User: The target is a bacterial arsenate reductase: MTAEPVIIWHNPRCSKSRGALKILEERGVPHEVRLYLENPPSVAEIEDVMAKLGITDPRQMMRKKEPEYRELGLQDADRAQLIRAMAEHPRLIERPILIREDRAIIARPPELAEDFLAA
The starting antibody Fv is: VH: QVQLVQSGAEVKKPGASVKVSCKASGYTFTKHFINWVRQAPGQGLEWMGWIYPKSGTTNYAQKVQGRVTMTADTSTSTAYMDLRSLRSDDTAVYYCARSYSDDGFYYYYFMDVWGQGTTVTVSS VL: DIVMTQTPLSLSVTPGQPASISCKSSQSLQEGDDPIELYWYLQKPGQPPQLLIYEVSNRFSGVPDRFSGSGSGTDFTLKISRVEAEDVGIYYCMQGLETPLTFGQGTKVEIK

Structure prediction before any mutation:
């Protein structure tokens, strides 16, 4: 229940992701940065994050305008296929994602990180 | 119908404060940011800040930082903008505008519904 | 802050003729594969602004197809293929990449 770090699934080329990280840093919040494009999450990790986000539809955490979404035919894919696609093609994952204990959010805009930290 | 209705025109003296209200209807108030944008006579649009009504989190433009307070009352679906230490160059029409949101999952910065505007005149 | 610069600041257009408005940002609005946060608003006389175009080129609901947007990087354009009397007003571009949200100076479009 104490000081578990916030995990941030981070893309340093994304202004929203940098903004969320800056909030964690300025607040002095213990955190760990996951460069998920270089170290992709597993299917199990994605399922865990979906539960913490409170979602059942993988599309709610996906970048549906990403070219790979159409190229892989994901508009017609089932749940298991979508989750596997995110693991294999992590550019499909919306960012940043903040994770702590049993909760997660997509911090877009980054200031939602402040609500997340206050909970 | 999604609607933002603002309080009426105000005339103030330099050094006073003004509080403009913006009552929302026709949508879930806590699933959208409220922006405040002002327009001085004959001038363009100037973003002043936004508030997230669910939490009260705000982001203020640097030019008004320290003089502005934005609040939201979720029980009445009403946002407020309080501007203090008024100067003559604060004379403007003040608009509230809601940011687009994908049912509270994604929040966007663009504004799809605007209030009618509130004229604030600051003169000695 | 991202500065948005519009040209021209004023246009007088013969009815039925095209109009074109340029908007330039002080830095690129492209961030990888994210949609470009460049927007166009119209403020008709005596009215609040209304959204015309979102994310460079998408017409908002109810916006006639004579309006089109294009551009990338720092250089964006709004075109009206045939100007009508109801198109009179001041057009603003806006960037939504980062706060503070910033508008261009506006382009006043009039019928001559």
């Amino acid at each position: 229940m104490t000081a578990e770090p916030v995990i941030i699934w981070h893309n340093p080329r994304c202004s929203k992701s940098r903004g969320a990280l800056k909030i964690l840093e300025e607040r002095g919040v213990p955190h760990e940065v996951r460069l998920y494009l270089e170290n992709p999450p597993s299917v199990a990790e994605i399922e865990d994050v979906m539960a913490k986000l409170g979602i059942t539809d993988p599309r709610q955490m996906m970048r549906k305008k990403e070219p790979e979404y159409r190229e892989l035919g994901l508009q017609d894919a089932d749940r298991a296929q979508l989750i596997r696609a995110m693991a294999e093609h992590p550019r499909l994952i919306e960012r940043p994602i903040l994770i702590r204990e049993d909760r997660a959010i997509i911090a877009r805009p980054p200031e939602l990180a402040e609500d997340f930290l206050a909970a | 119908q999604v609607q933002l209705v603002q309080s009426g025109a105000e005339v103030k003296k330099p050094g006073a404060s003004v509080k403009v209200s913006c009552k929302a209807s026709g949508y879930t108030f806590t699933k959208h940011f409220i922006n405040w944008v002002r327009q001085a006579p004959g001038q363009g649009l100037e973003w002043m800040g936004w508030i997230y009504p669910k939490s009260g989190t705000t982001n203020y433009a640097q030019k008004v930082q320290g003089r502005v307070t934005m609040t939201a009352d979720t029980s009445t679906s009403t946002a407020y903008m309080d501007l203090r230490s008024l100067r003559s160059d604060d004379t403007a029409v003040y608009y509230c505008a809601r940011s687009y949101s994908d049912d509270g999952f994604y929040y966007y910065y663009f504004m799809d519904v605007w209030g009618q505007g509130t004229t604030v005149t600051v003169s000695s | 802050d991202i500065v948005m610069t519009q040209t021209p600041l004023s246009l007088s257009v013969t009815p039925g003729q095209p109009a074109s408005i340029s908007c330039k940002s002080s830095q690129s609005l492209q961030e990888g594969d994210d949609p470009i946060e460049l927007y166009w608003y119209l403020q008709k006389p005596g009215q609040p602004p209304q959204l015309l175009i979102y994310e460079v080129s998408n017409r908002f609901s109810g916006v006639p197809d004579r309006f089109s947007g294009s551009g990338s990087g720092t250089d964006f354009t709004l075109k009206i293929s045939r100007v009508e009397a109801e198109d009179v007003g001041i057009y603003y571009c806006m960037q939504g990449l980062e706060t503070p949200l910033t508008f261009g100076q506006g382009t006043k479009v009039e019928i001559k």
Where do they meet?

Model: With each chain numbered sequentially, heavy-chain aromatic residues cover target P109 and L112, while polar ones hydrogen-bond to target E111 and D115. Acidic light-chain loops face target S15 and a basic patch that includes K16, R63, R95 and R108. All structures and binding outcomes here come from computation, not measurement.

User: What does light-chain E31I do?

Model: It is predicted to impair binding. The glutamate rests against target C14 and S15, hydrogen-bonds to S15 and pairs with target R18. Isoleucine cannot supply those polar bonds, which may explain the loss, though this variant has no reliable modelled structure. The starting design remains the running best.

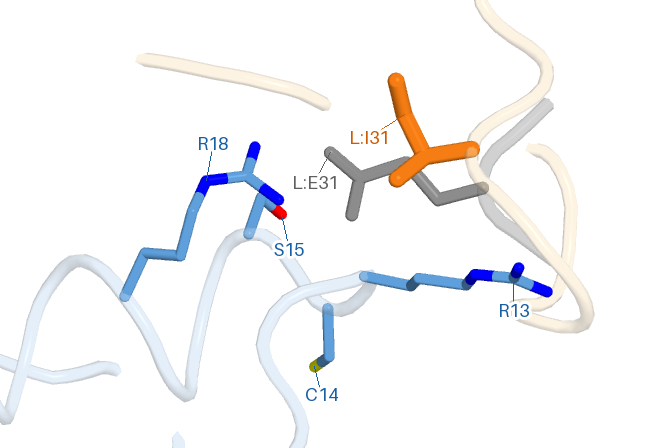
Light-chain E31I near target C14, S15 and R18, with the old side chain gray, the new one orange and target residues blue. Only one of the repeated predictions is pictured each time, with dashes for its possible hydrogen bonds; a bond that most other predictions lack is treated as absent in the text.

User: And light-chain E31D?

Model: The predicted effect is positive, making this the running best. Aspartate keeps the hydrogen bonds to the side chain and backbone of target S15, and its salt bridge moves from target R18 to K16. The shorter acid seems to fit better, even though light-chain L97 loses a backbone hydrogen bond to target K16.

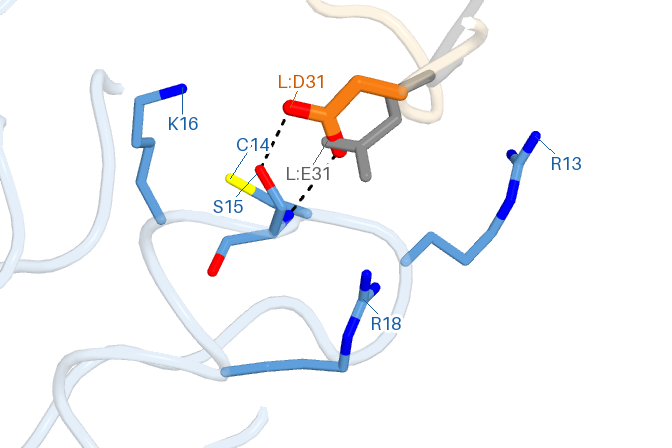
Light-chain E31D with target S15, K16 and R18.

User: What about light-chain V56N?

Model: This replacement is predicted to be neutral and is not kept. Neither side chain makes lasting contact with the target, so the added polarity probably has nothing to act on.

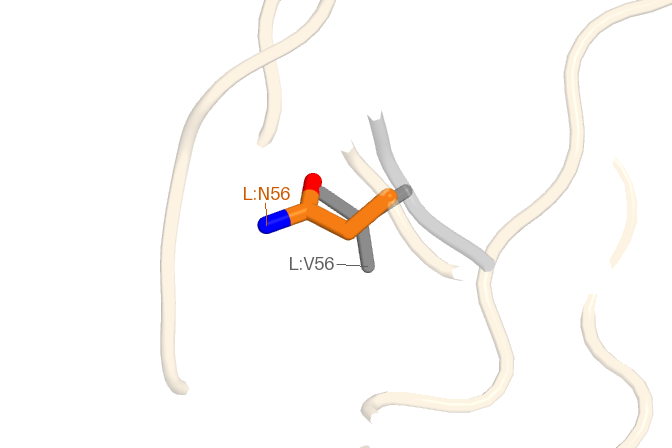
Light-chain V56N, with no target residue close enough to draw.

User: How does light-chain D33E fare?

Model: Predicted binding is about the same, so aspartate stays. Both acids hydrogen-bond through their backbone to target R63 and sit near the like-charged target E66. A salt bridge to target R91 disappears, while heavy-chain Y107 gains contact with target P109.

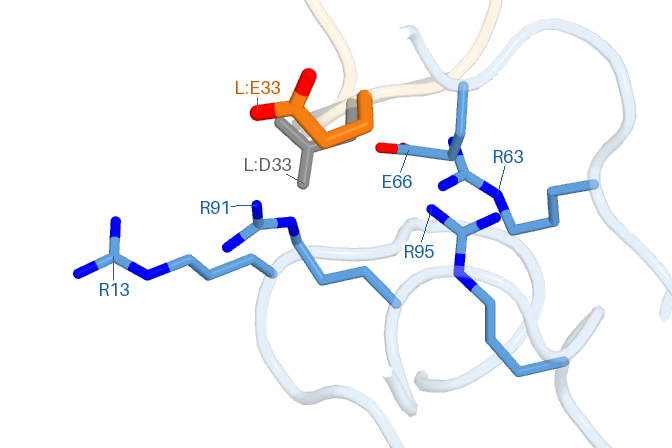
Light-chain D33E with target R63, E66 and R91.

User: What happens with heavy-chain W50S + light-chain D31W + light-chain G32Q?

Model: The combination is predicted to be strongly deleterious and is dropped. It removes the tryptophan lying against target E111 and the acid bonded to target S15 and K16, and enlarges a glycine that grazes target R13. The new arrangement is uncertain, and no single replacement can be blamed.

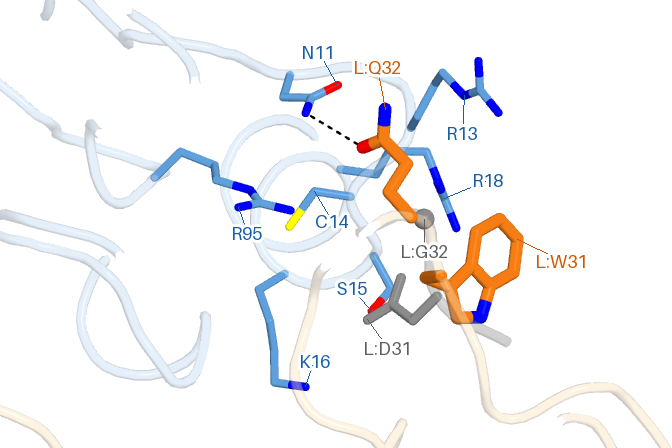
Light-chain D31W + G32Q with target R13, S15 and K16.

User: What does heavy-chain K54R change?

Model: The predicted effect is neutral. Arginine forms a salt bridge with target D115, where lysine has no stable partner. An extra charge pair need not bring a net gain, and lysine is retained.

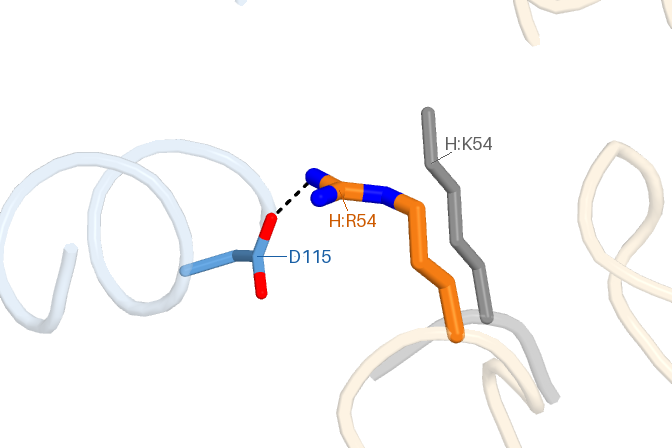
Heavy-chain K54R with target D115.

User: And heavy-chain Y109H?

Model: It is predicted to leave binding essentially unchanged and is not adopted. Tyrosine lies against target P109, whereas histidine only brushes it, and light-chain D34 loses its salt bridge to target R63. Neither contact appears essential here.

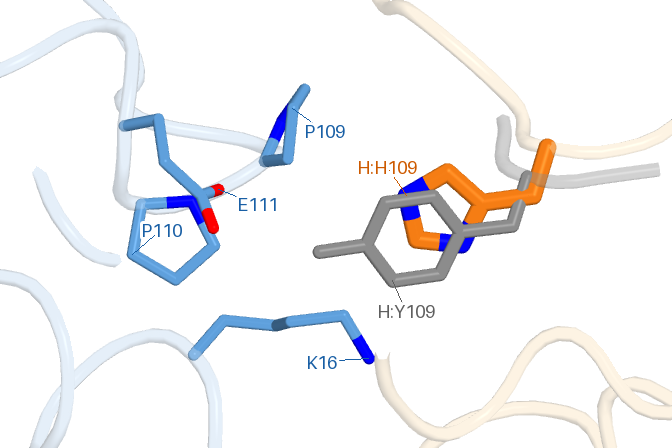
Heavy-chain Y109H with target P109 and E111.

User: How about heavy-chain T57L?

Model: This is predicted to improve binding and joins the running best. Threonine hardly reaches target E111 and D115, while leucine settles against both, plus target L112 and E114. The longer nonpolar side chain probably covers this helix better, since even acidic residues offer carbon atoms to pack against.

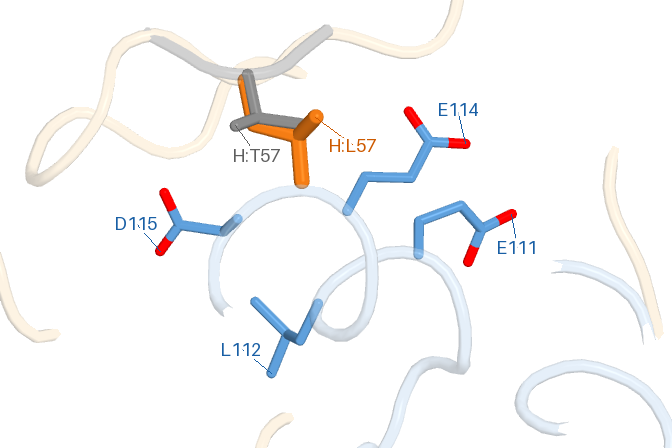
Heavy-chain T57L with target E111, L112, E114 and D115.

User: What of heavy-chain Y107K + light-chain E37Q + light-chain L97R?

Model: The predicted effect is negative, so the running best stands. Lysine touches target P109 but lacks the tyrosine's contact with target L112 and backbone bond to target R108. Glutamine gives up a salt bridge to target K16, and arginine lands near target R18. Making the binder more positive beside a basic patch plausibly hurts, though the individual effects are not separated.

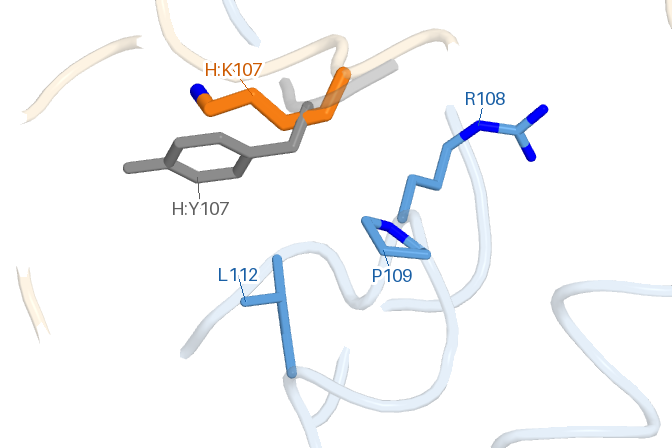
Heavy-chain Y107K with target R108, P109 and L112.

User: And heavy-chain Y52W + F105R + Y109G?

Model: Together they are predicted to be beneficial, and all are carried forward. Where phenylalanine contacts target I55 and Q60, arginine hydrogen-bonds to the backbone of target R59, Q60 and M62 and pairs with target E94. Tryptophan maintains contact with target L112. Glycine gives up target P109 and E111, while heavy-chain Y106 gains contact with target L112 and heavy-chain Y108 with P109. The arginine's network is an appealing explanation, but the credit belongs to the set.

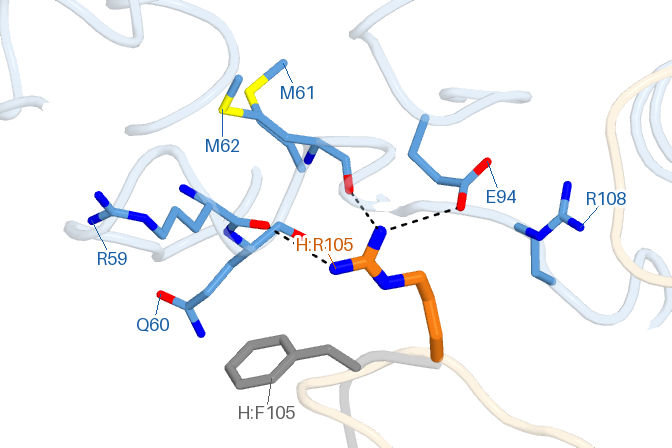
Heavy-chain F105R with target R59, Q60, M62 and E94, the old binder laid onto the new pose.

User: What does light-chain D34E do?

Model: It is predicted to impair binding despite conserving the charge. Aspartate bridges target R63, R95 and R108, whereas glutamate keeps only R95 and R108. Light-chain D33 picks up salt bridges, but the longer acid apparently suits this arginine cluster less well, so aspartate stays.

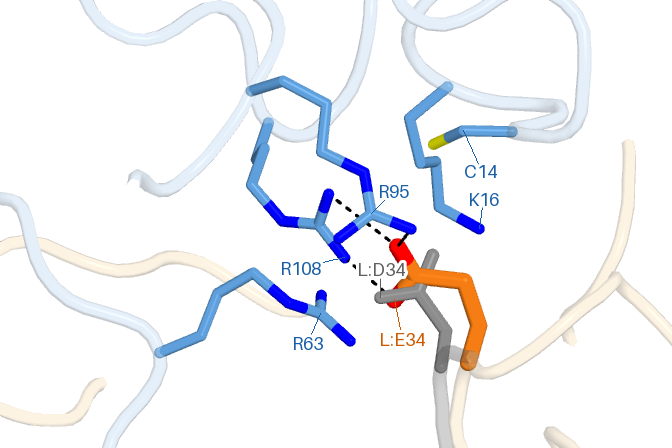
Light-chain D34E with target R63, R95 and R108.

User: How does heavy-chain S55H fare?

Model: The predicted effect is strongly negative, and serine is retained. Histidine trades the hydrogen bond to target D115 for contact with target L112. Farther away, heavy-chain R105 loses its hold on target M62 and E94, suggesting that the bulkier ring shifts how the antibody sits.

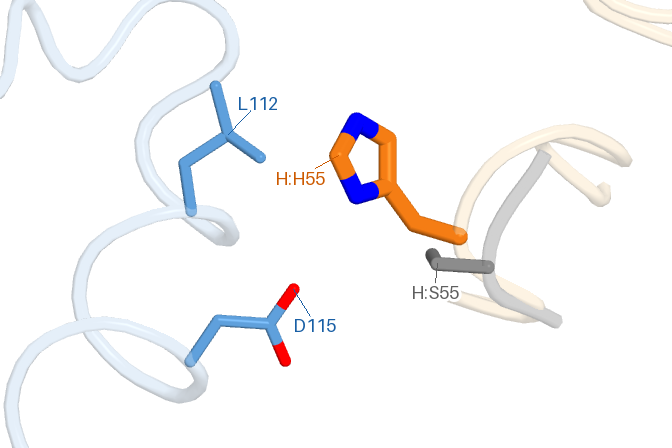
Heavy-chain S55H with target L112 and D115, the old binder laid onto the new pose.

User: What about light-chain D34Y?

Model: This variant is predicted to be strongly deleterious and is set aside. Tyrosine touches target C14 and hydrogen-bonds to target R63, E94, R95 and R108, but the aspartate's salt bridges are gone. Light-chain D31 also loses its pairing with target K16. Broader contact seems a poor substitute for a compact negative charge.

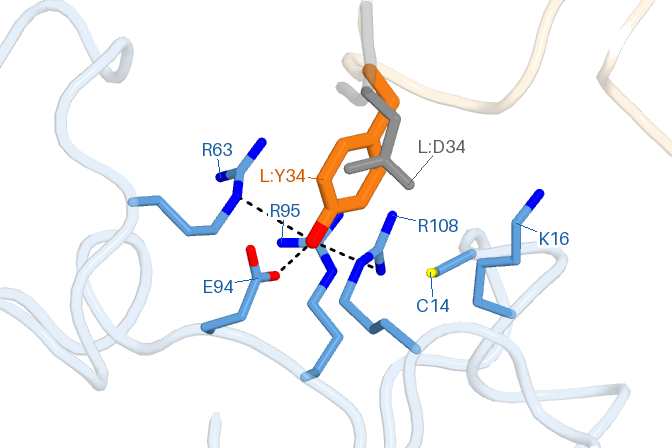
Light-chain D34Y with target C14, R63, E94, R95 and R108.

User: And heavy-chain F33I + heavy-chain L57N + light-chain D31P?

Model: They are predicted to impair binding severely, and none is kept. The phenylalanine on target P109 and the leucine on target E111 and D115 are replaced, and proline cannot reproduce the aspartate's bonds to target S15 and K16. Without a trustworthy structure, the cause stays unresolved.

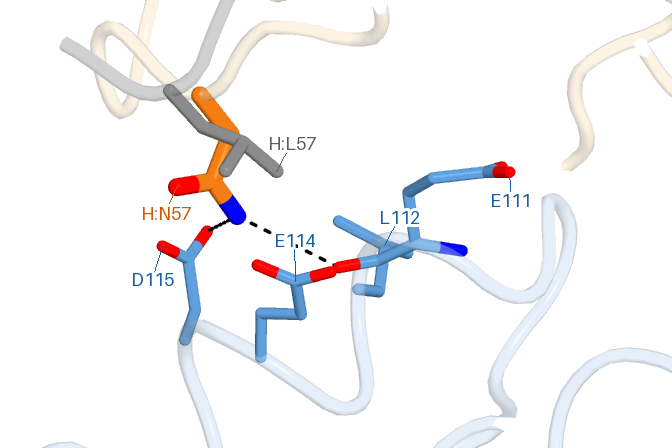
Heavy-chain L57N with target E111, L112, E114 and D115.

User: What happens with heavy-chain L57K + Y106M + Y108F?

Model: A large negative effect is predicted, leaving the running best unchanged. Lysine gains salt bridges to target E114 and D115, but methionine lacks the tyrosine's contact with target L112. Phenylalanine adds contact with target K16, which loses its salt bridge to light-chain E37. These losses may outweigh the new charge pairs, though no replacement is isolated.

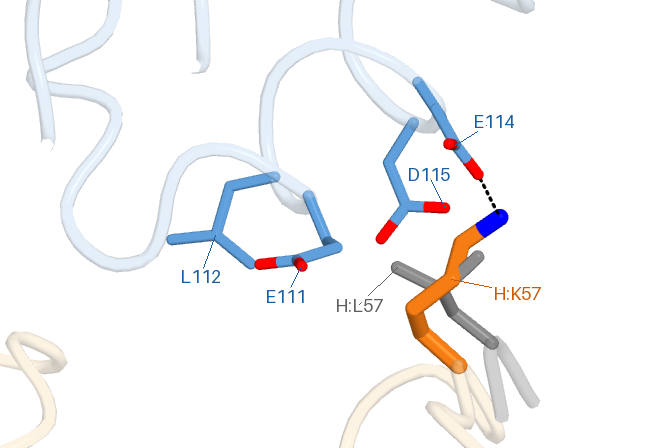
Heavy-chain L57K with target E114 and D115.

User: How about heavy-chain Y108V?

Model: It is predicted to improve binding greatly and becomes the running best. Valine contacts target P109 as tyrosine does. Heavy-chain F33 and L57 now reach target L112, while heavy-chain Y106 loses its backbone bond to target R108. The smaller side chain may let its neighbours settle closer, although the contacts only partly explain so large a gain.

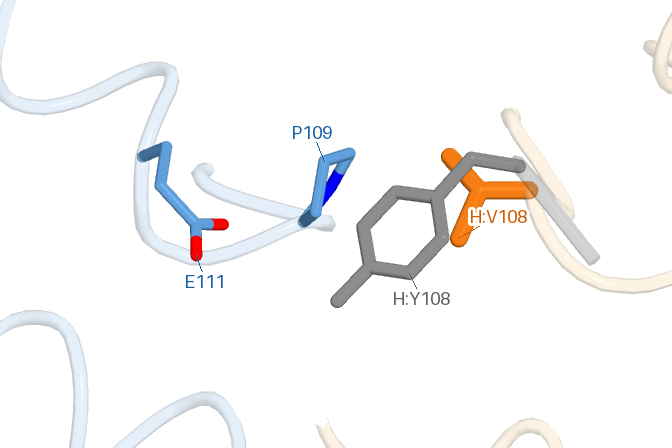
Heavy-chain Y108V with target P109 and E111.

User: What does heavy-chain F33Y do?

Model: The replacement is predicted to be strongly deleterious, so phenylalanine stays. Tyrosine keeps target P109 but loses L112. Heavy-chain W52 also comes off target L112, and heavy-chain D103 off target Q60. There may be no room for a polar hydroxyl in this nonpolar patch.

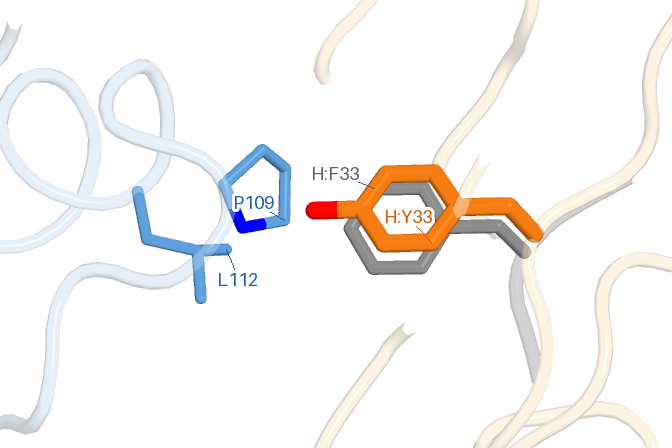
Heavy-chain F33Y with target P109 and L112.

User: Which design is best overall?

Model: The variant with heavy-chain Y52W + T57L + F105R + Y108V + Y109G and light-chain E31D. It is predicted to bind far better than the start, and its interface is modelled with confidence.
Its sequence is: VH: QVQLVQSGAEVKKPGASVKVSCKASGYTFTKHFINWVRQAPGQGLEWMGWIWPKSGLTNYAQKVQGRVTMTADTSTSTAYMDLRSLRSDDTAVYYCARSYSDDGRYYVGFMDVWGQGTTVTVSS VL: DIVMTQTPLSLSVTPGQPASISCKSSQSLQDGDDPIELYWYLQKPGQPPQLLIYEVSNRFSGVPDRFSGSGSGTDFTLKISRVEAEDVGIYYCMQGLETPLTFGQGTKVEIK

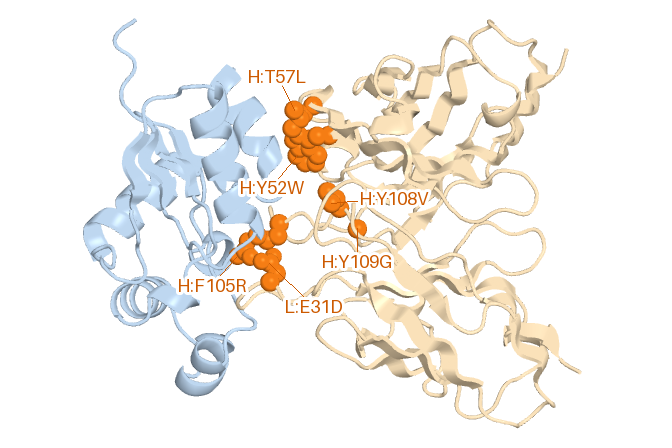
The final complex, with the target pale blue, the binder pale orange and side chains that differ from the start as orange spheres.

User: What does this target want from a binder?

Model: On the basic patch, the predictions favor short acids: light-chain D31 at target S15 and K16, and light-chain D34 at target R95 and R108. Light-chain E37 and E55 add salt bridges to target K16 and K65.

Around target P109, L112 and the adjoining helix surface, they favor close nonpolar packing from heavy-chain F33, W50, W52, L57, Y106 and a compact V108. Small polar heavy-chain S55 and N59 bond to target D115 and E111. Heavy-chain R105, favored as part of a combination, reaches target E94 and nearby backbone.

They argue against losing the acid at light-chain 31, lengthening or neutralizing it at light-chain 34, and adding a ring at heavy-chain 55 or a hydroxyl at heavy-chain 33. Positive charge beside the basic patch is probably also best avoided, and extra contacts alone do not ensure better predicted binding.